Mutating an antibody Fv against a DUF4325 domain-containing protein

The target was a DUF4325 domain-containing protein from unclassified Methanosarcinaceae, possibly one domain of it: MSSIEKINLANEISPVLFIRESAMELFEKIELNSAKEIVVDFQEINFMSRAFAHEYVVQRRKCSKKISEIHLSKDMEKMIEIVSK

The starting Fv, numbered sequentially along each chain, was: VH: DVQLQESGPSLVKPSQTLSLTCSVTGDSVTSRLWSWIRKFPGNRLEYMGFVLKDGSAIYNPSLKSRISITRDTSKNQYYLDLNSVTTEDTATYYCANFPFEYWGQGTLVTVSA VL: DIVLTQSPATLSVTPGNSVSLSCRASQSVDEDLHWYQQKSHESPRLLIKYVSERMSGIPSRFSGSGSGTDFTLSINSVETEDFGMYFCQQLVNPHPTFGGGTKLEIK

All structures and outcomes here come from computed predictions, not from measurements.

The first candidate changed light-chain tyrosine 50 to valine and light-chain leucine 91 to phenylalanine. Predicted affinity fell sharply relative to the starting design. Tyr50, in CDR-L2, had rested against the target's Arg50 and Met79, and Leu91, in CDR-L3, against its Phe18. The candidate had no reliable pose. Valine may have been too short or phenylalanine too bulky, but the two effects could not be separated.

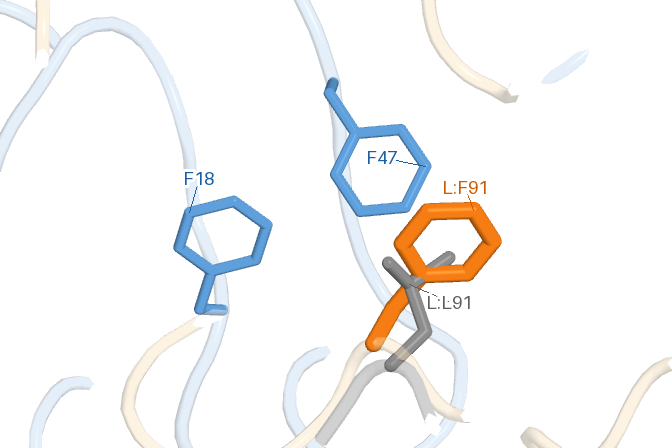
Light-chain leucine 91 to phenylalanine near target Phe18 and Phe47, with the old side chain gray, the new one orange and the target's residues blue. Dashes in these pictures mark polar contacts in a single prediction; the discussion ignores those that don't recur across predictions.

With heavy-chain leucine 52 to tyrosine, the Fv was expected to bind less tightly than the starting design. In CDR-H2, leucine had only grazed the target's Pro15 and Asn46, whereas tyrosine lay against Pro15 and Val16. Light-chain Asp32 also gained packing and a backbone hydrogen bond with target Arg50. These added contacts did not explain the loss.

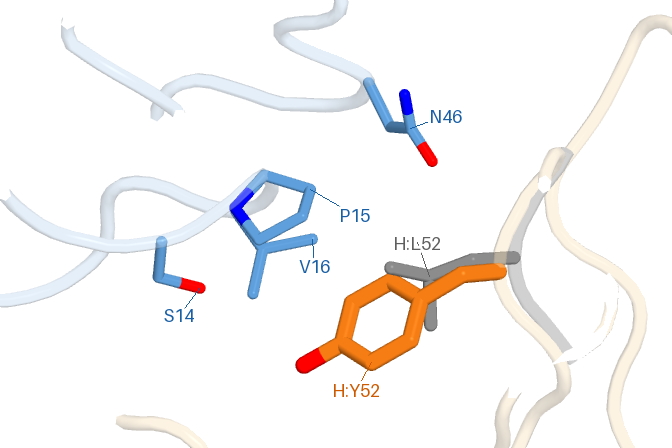
Heavy-chain leucine 52 to tyrosine near target Ser14, Pro15, Val16 and Asn46.

Heavy-chain leucine 33 to isoleucine was predicted to benefit binding, and this candidate became the best design so far. Both side chains, in CDR-H1, packed against the target's Asn46. Isoleucine branches closer to the backbone and may have fitted that loop better. Light-chain Asp32 again gained its contacts with target Arg50, but the previous candidate had shown that these did not guarantee improvement.

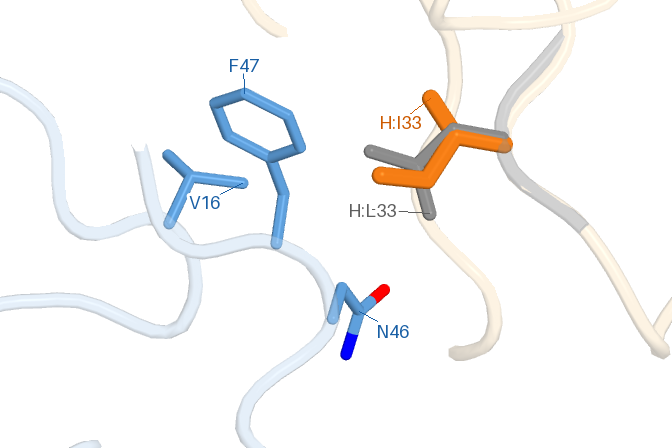
Heavy-chain leucine 33 to isoleucine near target Val16, Asn46 and Phe47.

After heavy-chain isoleucine 33 to alanine and heavy-chain leucine 52 to arginine, computed affinity dropped far below that of the best design so far. Ile33 had touched target Asn46 and Leu52 target Pro15, but the new complex could not be modelled with confidence. Alanine removed bulk and arginine brought charge to a nonpolar contact; either could have been responsible.

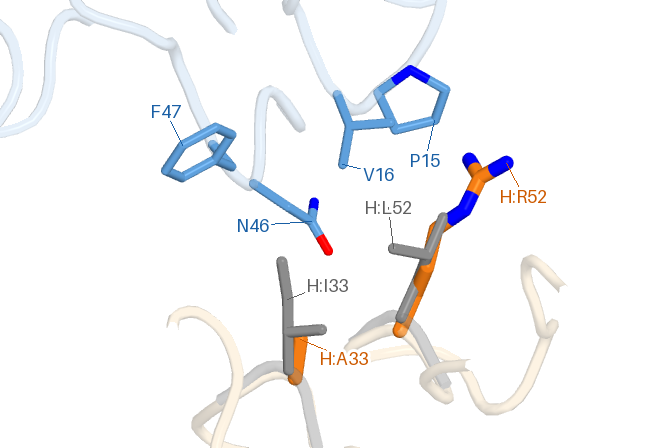
Heavy-chain isoleucine 33 to alanine and leucine 52 to arginine, laid onto the earlier pose near target Pro15, Val16, Asn46 and Phe47.

With light-chain asparagine 93 to glutamine, the Fv was expected to bind about as tightly as the best design so far, which was kept. Both amides only brushed the target's Phe18 and Ile19, suggesting that this CDR-L3 position had room for a longer side chain. Light-chain Asp30 stopped packing against target Arg20, at no evident cost.

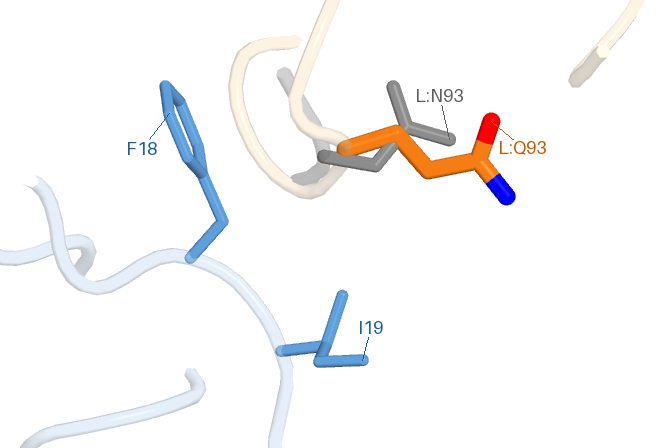
Light-chain asparagine 93 to glutamine near target Phe18 and Ile19.

Light-chain leucine 91 to glycine was predicted to be roughly neutral and was not adopted. Leucine had been touching the target's Phe18 and Phe47, while glycine made no lasting contact. Heavy-chain Phe98 also left Phe18, and light-chain Asp30 and Asp32 lost contacts with target Arg20 and Arg50, respectively. In exchange, heavy-chain Phe50 and light-chain Val92 met Phe18, and heavy-chain Leu52 met target Val16. The neighbours appeared to compensate.

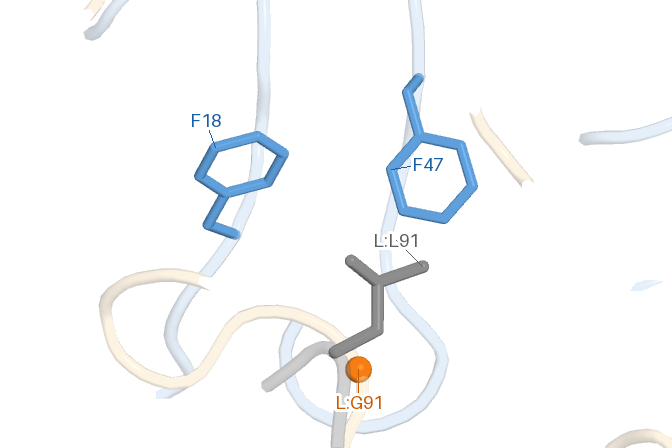
Light-chain leucine 91 to glycine near target Phe18 and Phe47.

Predicted affinity decreased steeply following heavy-chain phenylalanine 98 to tyrosine and light-chain asparagine 93 to alanine. Phe98, in CDR-H3, had packed against the target's Phe18 and Phe47, while Asn93 had been peripheral. No dependable pose emerged. A hydroxyl among those nonpolar rings was a plausible cause, though the alanine could not be excluded.

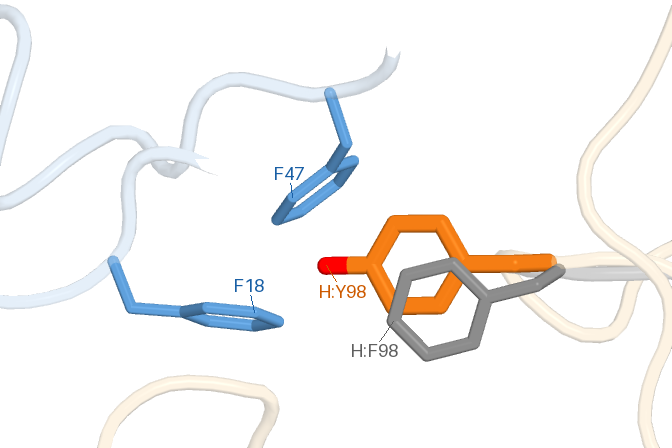
Heavy-chain phenylalanine 98 to tyrosine, laid onto the earlier pose near target Phe18 and Phe47.

With heavy-chain phenylalanine 98 to asparagine alone, the Fv was expected to bind much less tightly. The small polar amide lost target Phe18 and scarcely reached Phe47, from which heavy-chain Pro99 also came away. Light-chain Asp30 lost its packing against target Arg20 and Ala51. Heavy-chain Phe50 moved onto Phe18, and light-chain Val92 onto Phe18 and target Ser49, but these apparently could not replace a ring that touched both target phenylalanines.

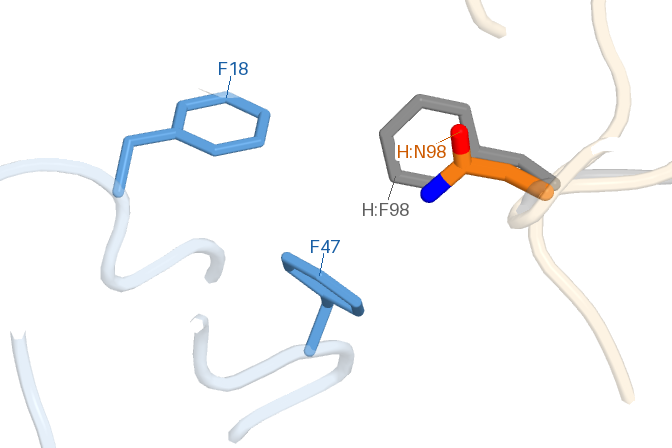
Heavy-chain phenylalanine 98 to asparagine near target Phe18 and Phe47.

Heavy-chain leucine 52 to alanine, together with heavy-chain phenylalanine 98 to tryptophan, was predicted to be very detrimental. The model gave no trustworthy placement for the Fv. Alanine may have been too short to reach target Pro15 as leucine had, or tryptophan too large for the space beside target Phe18 and Phe47. Simply keeping an aromatic ring at position 98 did not preserve the complex.

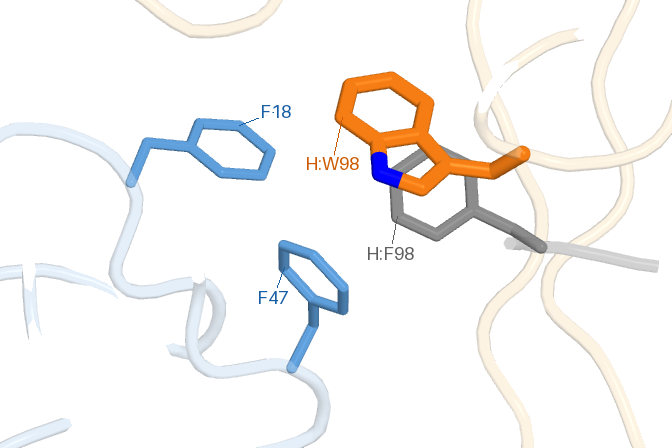
Heavy-chain phenylalanine 98 to tryptophan near target Phe18 and Phe47.

Computed affinity increased following light-chain leucine 91 to glycine and light-chain proline 94 to glutamate, and both mutations joined Ile33 in the best design so far. Glycine gave up leucine's packing on the target's Phe18 and Phe47, only skimming Phe18 and Ser49. Glutamate packed against Phe18 as proline had. Since glycine alone had been neutral, the gain pointed to glutamate, by itself or in cooperation with glycine. It formed no salt bridge to the target; a more flexible CDR-L3 was one possible explanation.

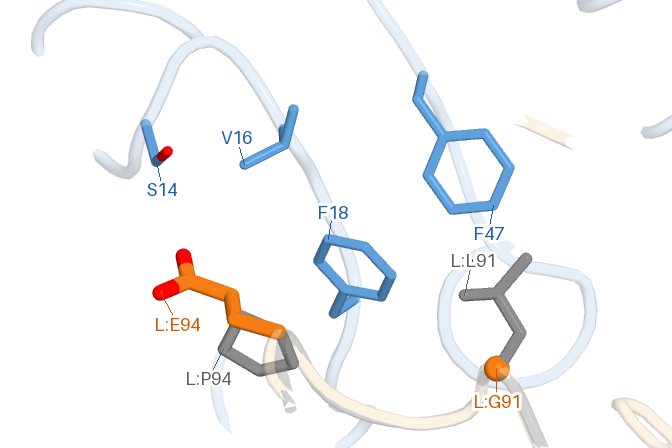
Light-chain leucine 91 to glycine and proline 94 to glutamate near target Ser14, Val16, Phe18 and Phe47.

With heavy-chain lysine 53 to leucine, the Fv was expected to bind far less tightly than the best design so far. This CDR-H2 position kept both its packing and its backbone hydrogen bond with target Asn46. The losses were in CDR-L1: light-chain Asp30 left target Ala51, Glu31 stopped packing against target Arg50, and Asp32 lost its hydrogen bond to that arginine's backbone. The mutation may have shifted how the whole Fv sat.

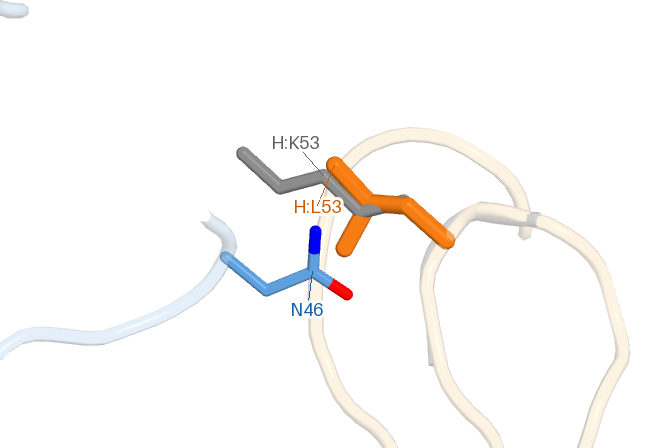
Heavy-chain lysine 53 to leucine near target Asn46.

Light-chain valine 92 to isoleucine was predicted to harm binding greatly. Both side chains made only glancing contact with the target's Phe18, Ile19 and Ala51. However, light-chain Asp30 lost Ala51, and Glu31 lost both its packing and its salt bridge with target Arg50. One extra carbon in CDR-L3 may have been enough to displace the neighbouring CDR-L1.

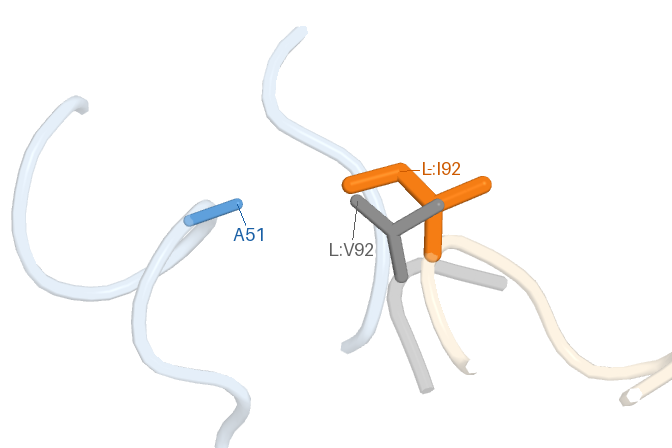
Light-chain valine 92 to isoleucine near target Ala51.

Predicted affinity fell heavily after light-chain glycine 91 to lysine and light-chain glutamate 94 to phenylalanine. Gly91 had hardly touched the target, and Glu94 had lain against its Phe18. The resulting pose was too uncertain to interpret. Lysine may have put charge too near the target's aromatic patch, or phenylalanine may have crowded it.

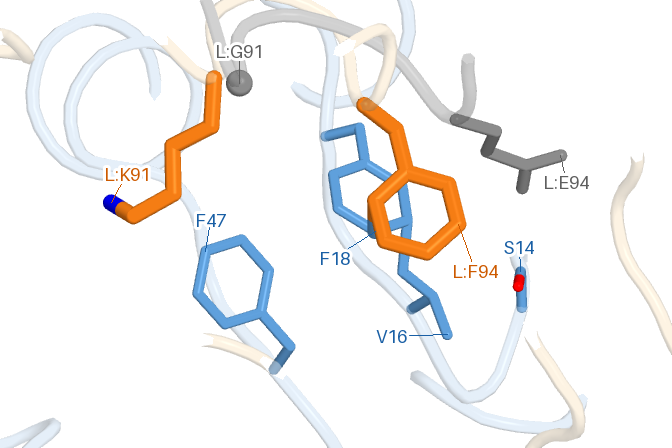
Light-chain glycine 91 to lysine and glutamate 94 to phenylalanine near target Ser14, Val16, Phe18 and Phe47.

With heavy-chain isoleucine 58 to valine and light-chain tyrosine 50 to phenylalanine, binding was expected to be much weaker. Ile58, in CDR-H2, had only brushed target Val16, whereas Tyr50 had packed against target Arg50 and Met79. No convincing pose remained. Both candidates lacking Tyr50 fared badly, hinting that its hydroxyl mattered, but each carried a second mutation.

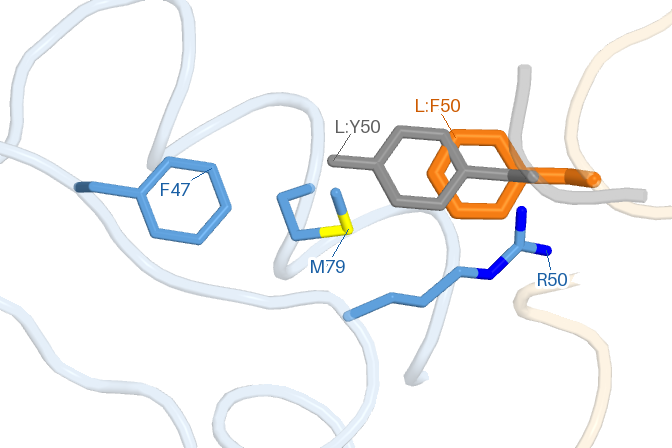
Light-chain tyrosine 50 to phenylalanine near target Phe47, Arg50 and Met79.

Light-chain glutamate 31 to lysine, with light-chain aspartate 32 to serine, was predicted to be strongly detrimental. Glu31 had made a salt bridge with the target's Arg50 and a hydrogen bond to its His54. Asp32 had hydrogen-bonded to the backbone of target Arg50 and Ala51, and both acids had packed against that arginine. The candidate could not be placed reliably. Removing two negative charges and adding a positive one probably suited Arg50 poorly, although neither mutation was tried alone.

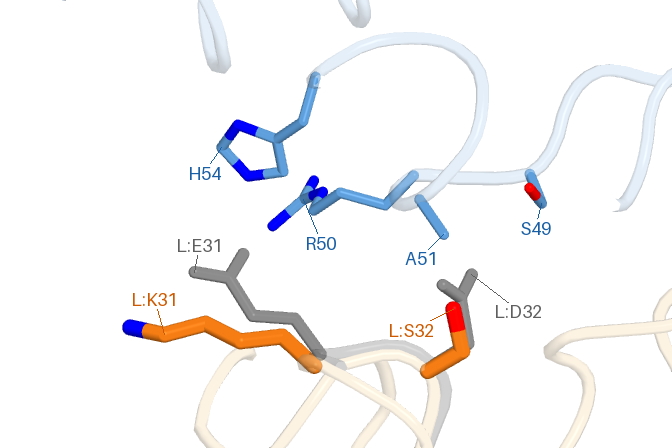
Light-chain glutamate 31 to lysine and aspartate 32 to serine, laid onto the earlier pose near target Ser49, Arg50, Ala51 and His54.

The best design overall carried heavy-chain leucine 33 to isoleucine, light-chain leucine 91 to glycine and light-chain proline 94 to glutamate. It had a confidently modelled interface and was predicted to bind far better than the starting design.

Its sequence was: VH: DVQLQESGPSLVKPSQTLSLTCSVTGDSVTSRIWSWIRKFPGNRLEYMGFVLKDGSAIYNPSLKSRISITRDTSKNQYYLDLNSVTTEDTATYYCANFPFEYWGQGTLVTVSA VL: DIVLTQSPATLSVTPGNSVSLSCRASQSVDEDLHWYQQKSHESPRLLIKYVSERMSGIPSRFSGSGSGTDFTLSINSVETEDFGMYFCQQGVNEHPTFGGGTKLEIK

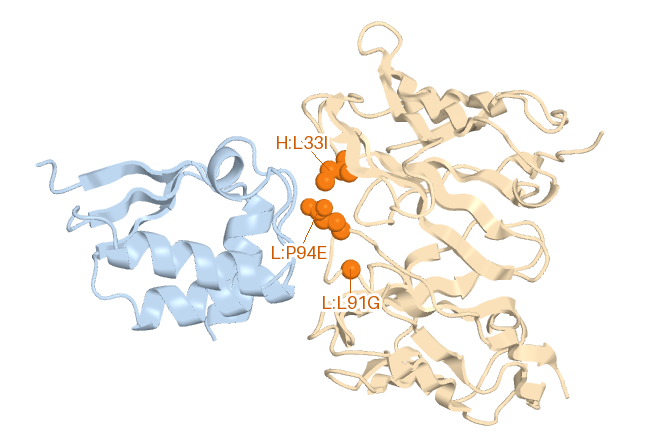
The whole final complex, with the target pale blue, the Fv pale orange and the side chains that differ from the start as orange spheres.

On the target's loops, the predictions favored a nonpolar ring against Phe18 and Phe47, supplied by heavy-chain Phe98 with Pro99 alongside. They also favored heavy-chain Ile33 and Lys53 against target Asn46, and a medium-sized aliphatic side chain, heavy-chain Leu52, against target Pro15. In CDR-L3, the preferred combination was light-chain Gly91, a compact Val92 and Glu94 against target Phe18, while position 93 accepted either amide.

On the target's helices, the predictions favored an acidic light chain: Asp30 paired with target Arg20, Glu31 and Glu53 paired with target Arg50, and Asp32 bonded to the backbone of target Arg50 and Ala51. Light-chain Tyr50 covered target Arg50 and Met79.

The clearest things the predictions argued against were a small polar residue at heavy-chain 98, leucine at heavy-chain 53, and added bulk at heavy-chain 52 or light-chain 92. On the weaker evidence of paired mutations, they also disfavored other rings at heavy-chain 98, replacing light-chain Tyr50, and removing the CDR-L1 acids that faced target Arg50.